# Substitutions in a minibinder designed against a Glomeromycetes POZ domain-containing protein

The starting design was a 63-residue helical minibinder that lay with its second and third helices against a mostly helical patch of its target, a POZ domain-containing protein from Glomeromycetes.

Target sequence: MNCTLPIDFSNLLENPDDYDVKIIVGKEENIKEFKAHSLILSSRSIYFKNGLSARWARKEDGIIIFNKPNISPLVFEVIIKYIYTGLLYIKDNNEINLIDVAIAADELQLIEVFQQLEETLTGNRISL

Starting binder sequence: NEVIAIFEPLIKKASSEQREALERIKRQYKKSEKEIDGSDEEAKAALDRVVIKLIFRLLRRNQ

Predicted complex (target, then binder):
């Protein structure tokens, strides 16, 4: 399968120097904070592109804050890795509900993610 | 429950590859639906919209 990953920013996700965004996901005892970069978020998400340019964007200490309580940390890990790598990877047997990923992707208006969701559902990832 | 009812006739007509995908979507749809507050109409609409979009994309592939 051809990889369509033009730029891989995974190192910035692992080591988030110069982050300017925090995304807080989940509810109750299942809350997690993700440090992120506005430029990278905006590159693959129309939701973040619009929200980061809003003049009323919530800030704390110069960091833009997004709260997404209806997205679980496990789902958001898949989402933010997609944003940073261009690849949607959903492991077998890791209990991630693909429909929950699809709902989050639709809410965040992720570019081209539904094509990769379809490929995941059909097992159509043929290595050449 | 209107969306759940479309799965059975589609699964009966499906190829083996499509059948596996449709059954995965059906199982995961049921899990997601259980976690939605029964009064949360927006969440239910989002779930239904997304599931129908996935089904449509799956079926278009083989046409």

Binder helix 2 rested on the target's Leu121 and on the stretch from Asn97 to Asp100. Helix 3 covered the target's Ile99, Ala102, Ile103 and Phe114, and formed salt bridges with its Asp106 and Glu118. All structures and effects on binding described here come from computation rather than experiment. Each mutant was built on the best design so far and compared with it, and every substitution was in the binder.

## 1. p.Arg24Gly

Arg24, in helix 2, hydrogen-bonded to the backbone of target Thr120 and lay against Leu121. Replacing it with glycine was predicted to destabilize the complex. Gly24 made no lasting contact with the target. Losing the side chain probably explained the result, and glycine's flexibility may also have loosened the helix.

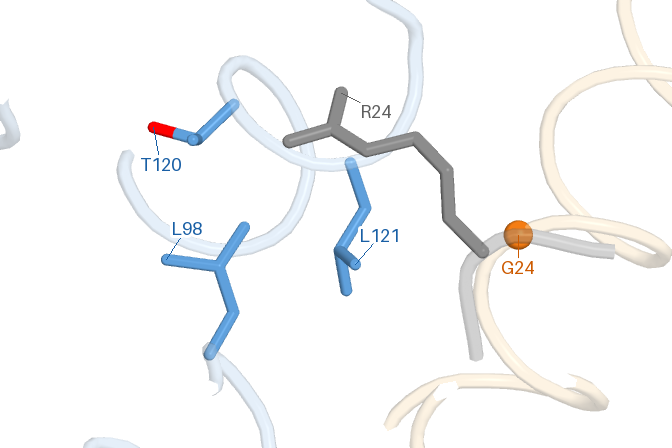
Close-up of p.Arg24Gly with target Leu98, Thr120 and Leu121, showing the old side chain in gray, the new one in orange and target residues in blue. Throughout, dashed lines are the polar contacts of just the one model drawn; only those that persist from model to model count as bonds in the text.

## 2. p.Val50Glu

Val50, in helix 3, nestled among target Ala102, Ile103, Asp106 and Phe114. With glutamate there, predicted affinity was far lower, and no reliable binding arrangement emerged. A strongly polar group was probably costly to bury in this largely nonpolar pocket, and the negative charge of Asp106 may have added repulsion.

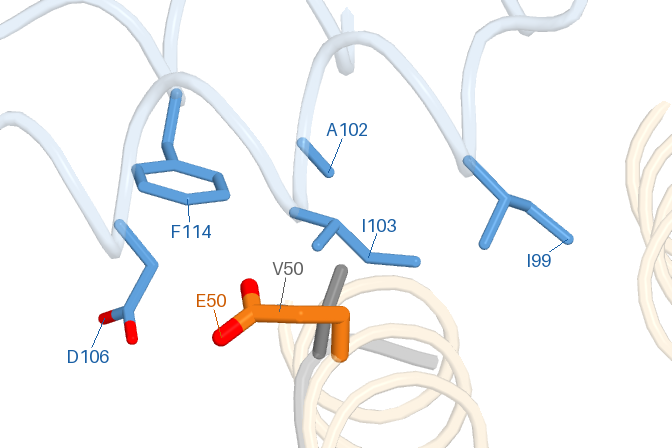
The p.Val50Glu site with target Ile99, Ala102, Ile103, Asp106 and Phe114.

## 3. p.Ile25Leu

Ile25, in helix 2, touched target Leu121. Its exchange for leucine was predicted to stabilize the complex. Leu25 reached target Ile99 as well as Leu121. Elsewhere, binder Ala21 met Thr122, while binder Arg57 gained contact with Gln115 and a hydrogen bond to the Phe114 backbone. Leucine branches farther from the backbone than isoleucine, which may have let it span the two nonpolar side chains. This mutant became the best design so far.

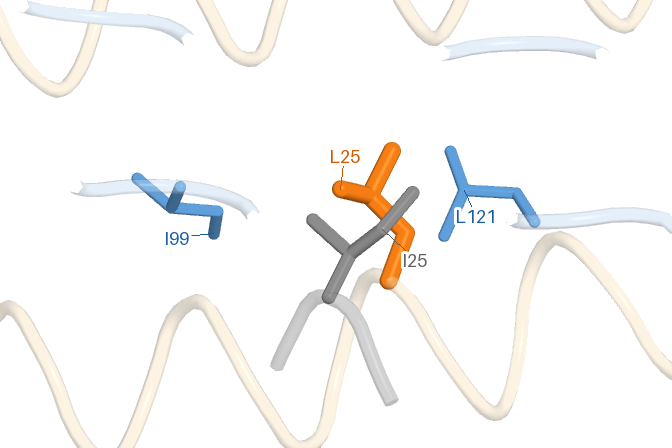
Close-up of p.Ile25Leu with target Ile99 and Leu121.

## 4. p.Lys53Gln and p.Arg57His

In helix 3, Lys53 paired with target Asp106 and leaned on Phe114. Arg57 paired with Glu118, touched Phe114 and Gln115, and hydrogen-bonded to the Phe114 backbone. The double mutant had lower predicted affinity.

Gln53 still touched Phe114, and His57 touched Phe114 and Glu118, but the salt bridges and hydrogen bond were gone. Binder Leu58 picked up Glu118, whereas Leu25 and Leu54 lost Leu121, and Arg61 lost Thr122. Removing positive charge opposite the target's acidic residues was a plausible cause, though the two substitutions could not be judged separately.

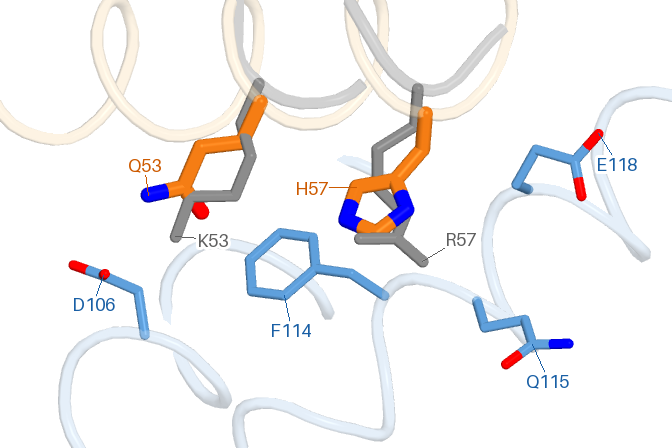
The p.Lys53Gln and p.Arg57His sites with target Asp106, Phe114, Gln115 and Glu118.

## 5. p.Ser32Glu

Ser32, in helix 2, formed a hydrogen bond with target Asn97. Glutamate at this position was predicted to destabilize the complex. Glu32 touched Ile99, as did binder Leu47, but it lost the hydrogen bond and sat near the like-charged target Asp100. Binder Glu35 was no longer close to that aspartate, so one repulsion had replaced another, and the missing hydrogen bond may have tipped the balance.

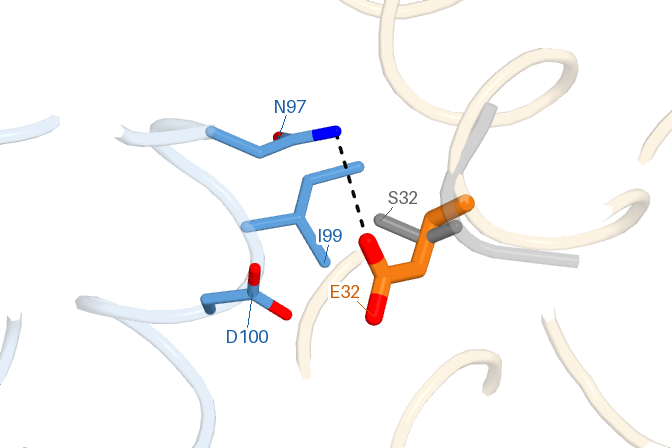
Close-up of p.Ser32Glu with target Asn97, Ile99 and Asp100.

## 6. p.Leu25Phe and p.Leu58Phe

Leu25 spanned target Ile99 and Leu121, and Leu58, in helix 3, also rested on Leu121. Changing both to phenylalanine lowered predicted affinity sharply. Phe25 kept the same partners, while Phe58 touched Thr122 instead. Binder Ala21 and Arg24 lost contact with Leu121, and Arg57 lost its hydrogen bond to Phe114. The added bulk may have crowded the region around Leu121, but neither ring could be blamed alone.

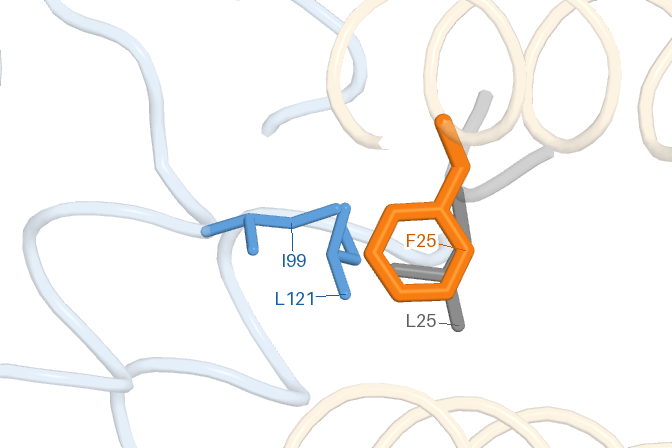
Close-up of p.Leu25Phe with target Ile99 and Leu121.

## 7. p.Leu47Phe

Leu47, in helix 3, lay against target Ile103. Phenylalanine in its place was predicted to destabilize the complex greatly. Phe47 touched both Ile99 and Ile103, and binder Gln28 gained a hydrogen bond to Asn97. Farther along helix 3, however, Leu54 lost Leu121, and Arg57 lost both Gln115 and its hydrogen bond to Phe114. The ring may have acted as a wedge, adding local contact while shifting the rest of the helix.

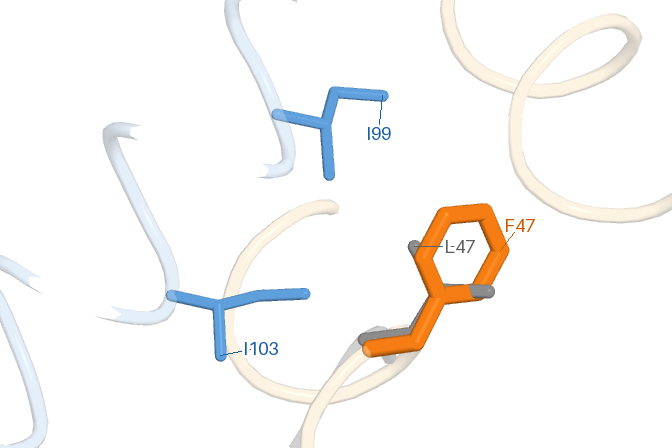
The p.Leu47Phe site with target Ile99 and Ile103.

## 8. p.Gln28Leu

Gln28, in helix 2, sat against target Asn97 and Ile99. Predicted affinity was higher with leucine. Leu28 retained both contacts and hydrogen-bonded to Asn97 through its backbone, while binder Leu47 now touched Ile99. A nonpolar side chain probably made a better neighbor for Ile99 than the glutamine amide, which is costly to shield from water. The substitution joined p.Ile25Leu in the best design so far.

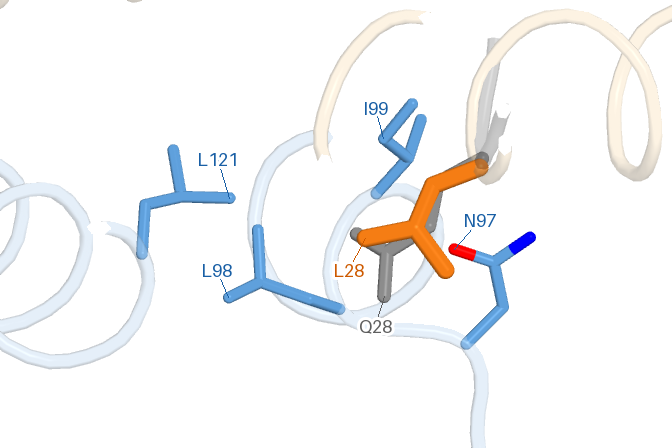
Close-up of p.Gln28Leu with target Asn97, Leu98, Ile99 and Leu121.

## 9. p.Leu54Gln

Leu54, in helix 3, was lodged against target Phe114 and Leu121. The glutamine mutant had far lower predicted affinity and could not be placed on the target with confidence. Although similar in size to leucine, glutamine would probably have found no hydrogen-bonding partner between these hydrophobic side chains.

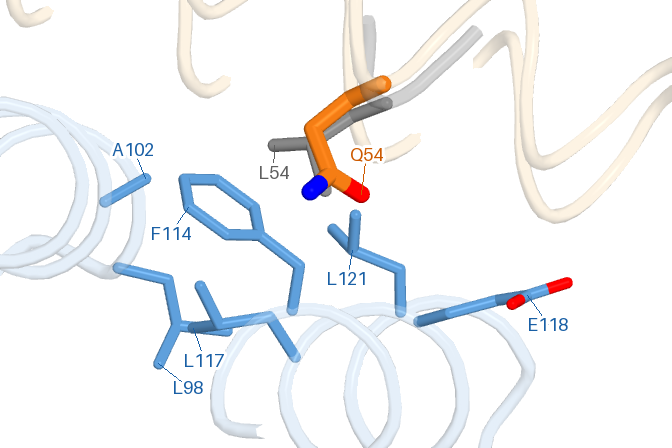
The p.Leu54Gln site with target Leu98, Ala102, Phe114, Leu117, Glu118 and Leu121.

## 10. p.Lys53Ala

Lys53 offered its charged tip to target Asp106 and its hydrocarbon stem to Phe114. Trimming it to alanine was predicted to destabilize the complex severely, leaving the binding geometry uncertain. A methyl group could supply neither the charge nor the reach, which suggested that this position needed a long, basic side chain.

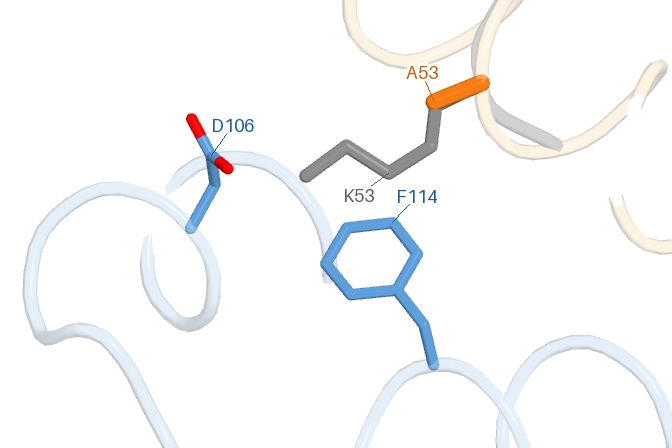
The p.Lys53Ala mutant overlaid on the earlier design's pose, with target Asp106 and Phe114.

## 11. p.Leu54Gln and p.Arg57Lys

Leu54 contacted target Phe114 and Leu121, while Arg57 engaged Phe114, Gln115 and Glu118. Together, the substitutions gave much lower predicted affinity and no dependable model of the complex. Because p.Leu54Gln alone had done the same, the polar residue at 54 was sufficient explanation, and little could be learned about lysine at 57.

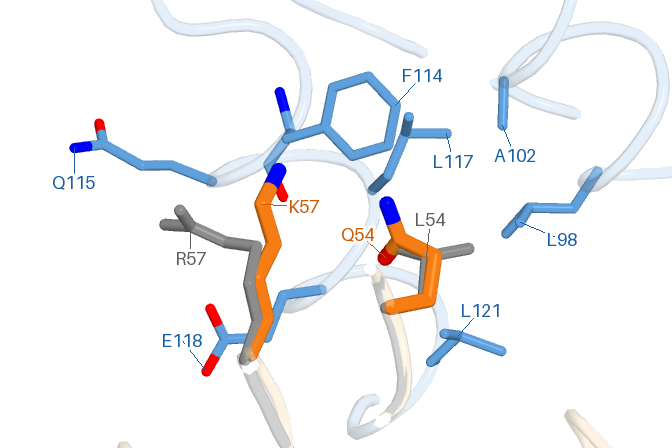
The p.Leu54Gln and p.Arg57Lys mutant overlaid on the earlier design's pose, with target residues including Phe114, Gln115, Glu118 and Leu121.

## 12. p.Arg49Lys

Arg49, in helix 3, formed a salt bridge with target Asp106. Lysine was predicted to destabilize the complex strongly, and the binder's position became unclear. Positive charge alone therefore seemed insufficient. Arginine's longer reach and its flat guanidinium group, which can grip both oxygens of a carboxylate, may have mattered.

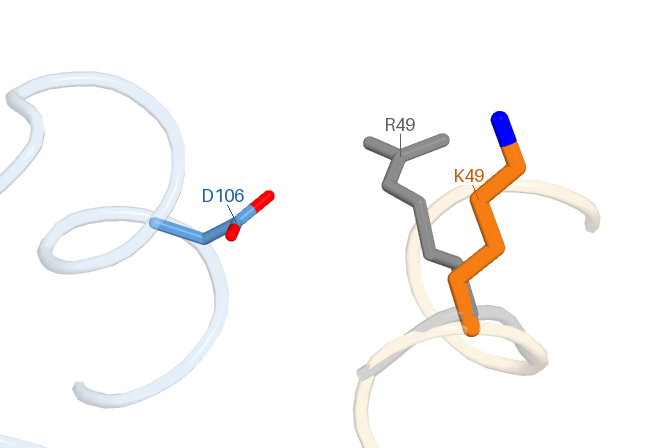
The p.Arg49Lys mutant overlaid on the earlier design's pose, with target Asp106.

## 13. p.Val50Asn

Val50 filled the pocket formed by target Ala102, Ile103, Asp106 and Phe114. Predicted affinity fell steeply with asparagine, and no convincing bound structure was obtained. Since this small, neutral amide fared poorly just as glutamate had, the pocket appeared to disfavor polarity itself, even without a charge.

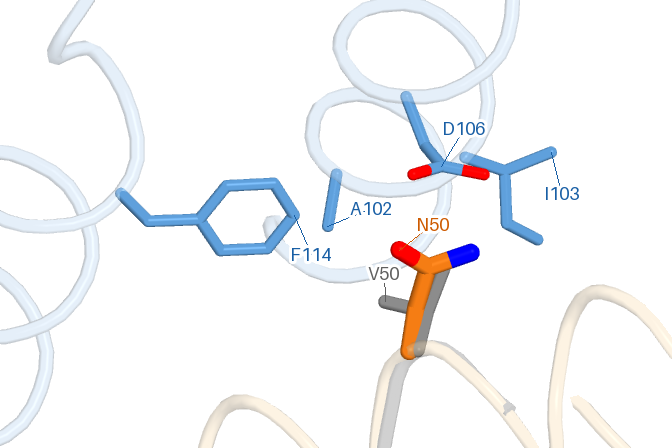
Close-up of p.Val50Asn with target Ala102, Ile103, Asp106 and Phe114.

## 14. p.Ala21Leu and p.Leu47Phe

Ala21, in helix 2, sat against target Leu121 and Thr122, and Leu47 now rested on Ile99. Enlarging both was predicted to destabilize the complex heavily, with no trustworthy placement of the binder. Crowding was a possible cause at either site. However, p.Leu47Phe alone had been very unfavorable in an earlier design, so the effect of Leu21 remained unresolved.

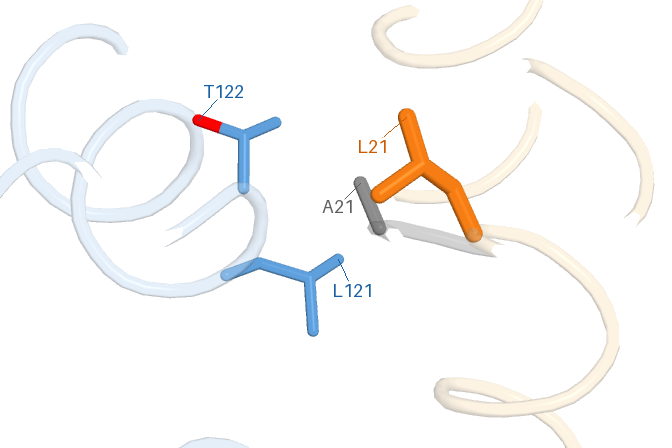
Close-up of p.Ala21Leu with target Leu121 and Thr122.

## 15. p.Ala46Arg

Ala46, in helix 3, only grazed target Ile103. With arginine, predicted affinity was essentially unchanged. Arg46 brushed target Asn70 and Ile103 without engaging either firmly, probably because this position lay at the rim, where a long side chain could extend into solvent. The substitution was not retained.

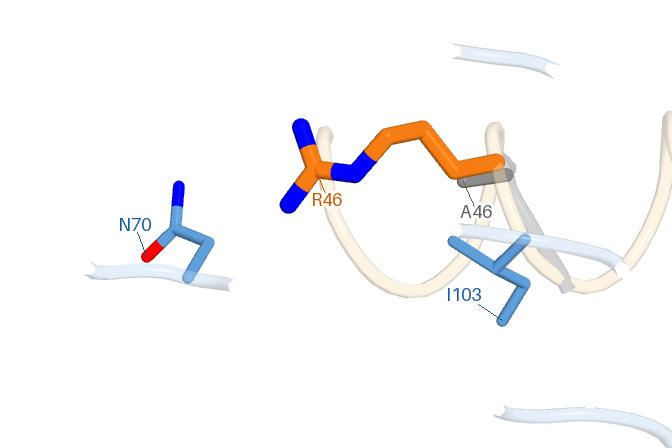
The p.Ala46Arg site with target Asn70 and Ile103.

## 16. p.Tyr29Trp

Tyr29, in helix 2, made only glancing contact with target Ile99. Tryptophan gave far lower predicted affinity, and the model did not settle on a clear binding mode. So light a contact did not explain the size of the effect. The larger ring might have disturbed the packing of the binder's own helices.

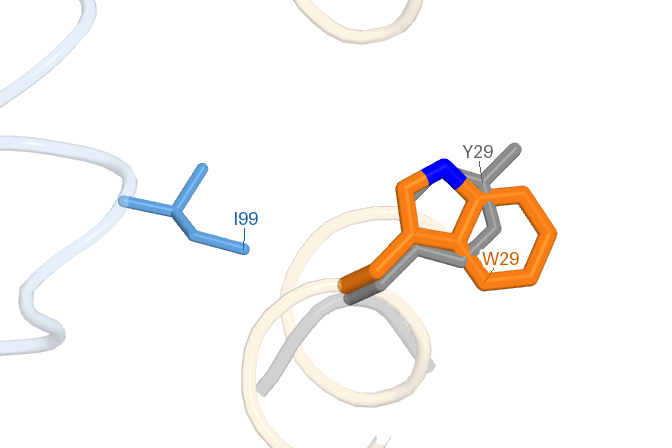
The p.Tyr29Trp mutant overlaid on the earlier design's pose, with target Ile99.

## 17. p.Ala21Arg

The methyl group of Ala21 met target Leu121 and Thr122. Arginine here was predicted to destabilize the complex markedly, and no credible bound arrangement was found. The close approach to the target probably suited a compact, nonpolar group, and arginine was both large and charged.

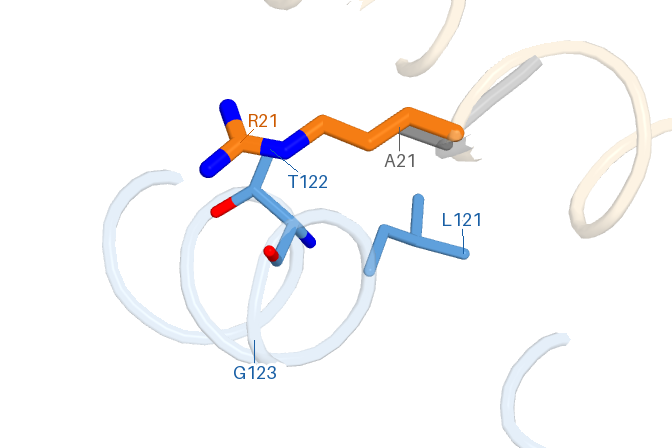
The p.Ala21Arg mutant overlaid on the earlier design's pose, with target Leu121, Thr122 and Gly123.

## 18. p.Ala5Asp and p.Lys53Arg

Ala5, in helix 1, had no persistent contact with the target, whereas Lys53 paired with target Asp106 and lay on Phe114. This mutant was predicted to stabilize the complex.

Asp5 also stayed clear of the target, and Arg53 preserved both interactions of the lysine. Arginine may have held the carboxylate more firmly or fitted the aromatic ring better. The unchanged contacts did not themselves account for the gain, and neither substitution was tested alone. Both entered the best design so far.

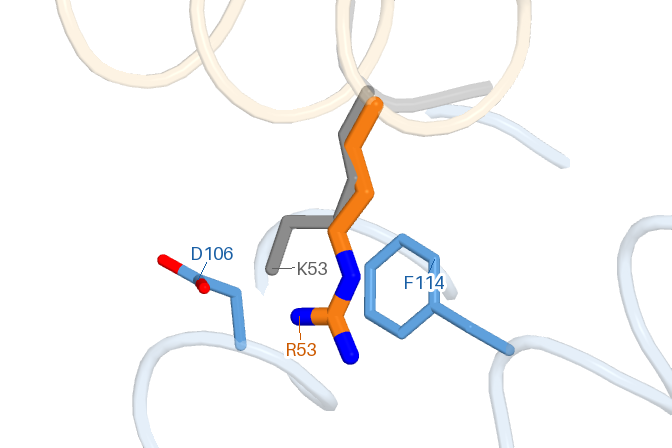
Close-up of p.Lys53Arg with target Asp106 and Phe114.

## 19. p.Ala21Ser

Ala21 still lay against target Leu121 and Thr122. With serine, predicted affinity was far lower and the binder's placement was unreliable. Serine is only slightly larger than alanine, so bulk alone was unlikely to explain this position's sensitivity. The hydroxyl may have been poorly tolerated beside Leu121, and serine also favors helices less than alanine does.

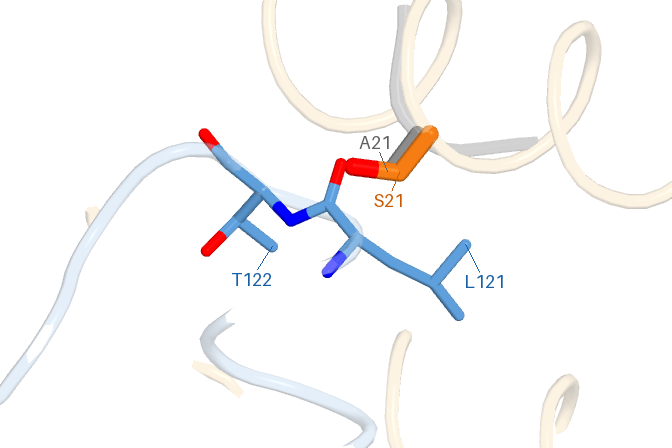
The p.Ala21Ser mutant overlaid on the earlier design's pose, with target Leu121 and Thr122.

## The final design and the target's preferences

The best design overall was mutant 18, which carried p.Ala5Asp, p.Ile25Leu, p.Gln28Leu and p.Lys53Arg. Its interface was modelled with confidence, and its predicted affinity was far higher than that of the starting design.

Final binder sequence: NEVIDIFEPLIKKASSEQREALERLKRLYKKSEKEIDGSDEEAKAALDRVVIRLIFRLLRRNQ

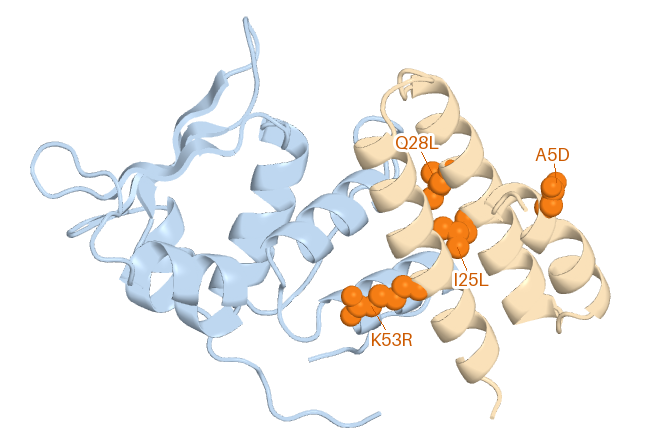
The whole final complex, with the target in pale blue, the binder in pale orange and side chains that differ from the starting design as orange spheres.

The predictions favored a closely fitted, aliphatic center. Binder Val50 occupied the pocket by target Ala102, Ile103 and Phe114, and Leu54 joined Phe114 to Leu121. Leucines at 25, 28 and 47 covered target Ile99, while Leu25, Leu58 and the small Ala21 surrounded Leu121.

Around this center, they favored long, basic side chains: binder Arg49 and Arg53 facing target Asp106, and Arg57 facing Glu118, which Arg61 also engaged. Binder Arg24 and Ser32 supplied hydrogen bonds to the target backbone near Leu121 and to Asn97, respectively. Position 46 tolerated a much larger side chain.

The predictions argued against polar residues at binder positions 21, 50 and 54, larger aromatic side chains at 29 and 47, and phenylalanine at 25 and 58 together. They also disfavored glutamate at 32, near target Asp100, and shortening the basic side chains at 24, 49 and 53, even when the charge was kept, as with lysine at 49.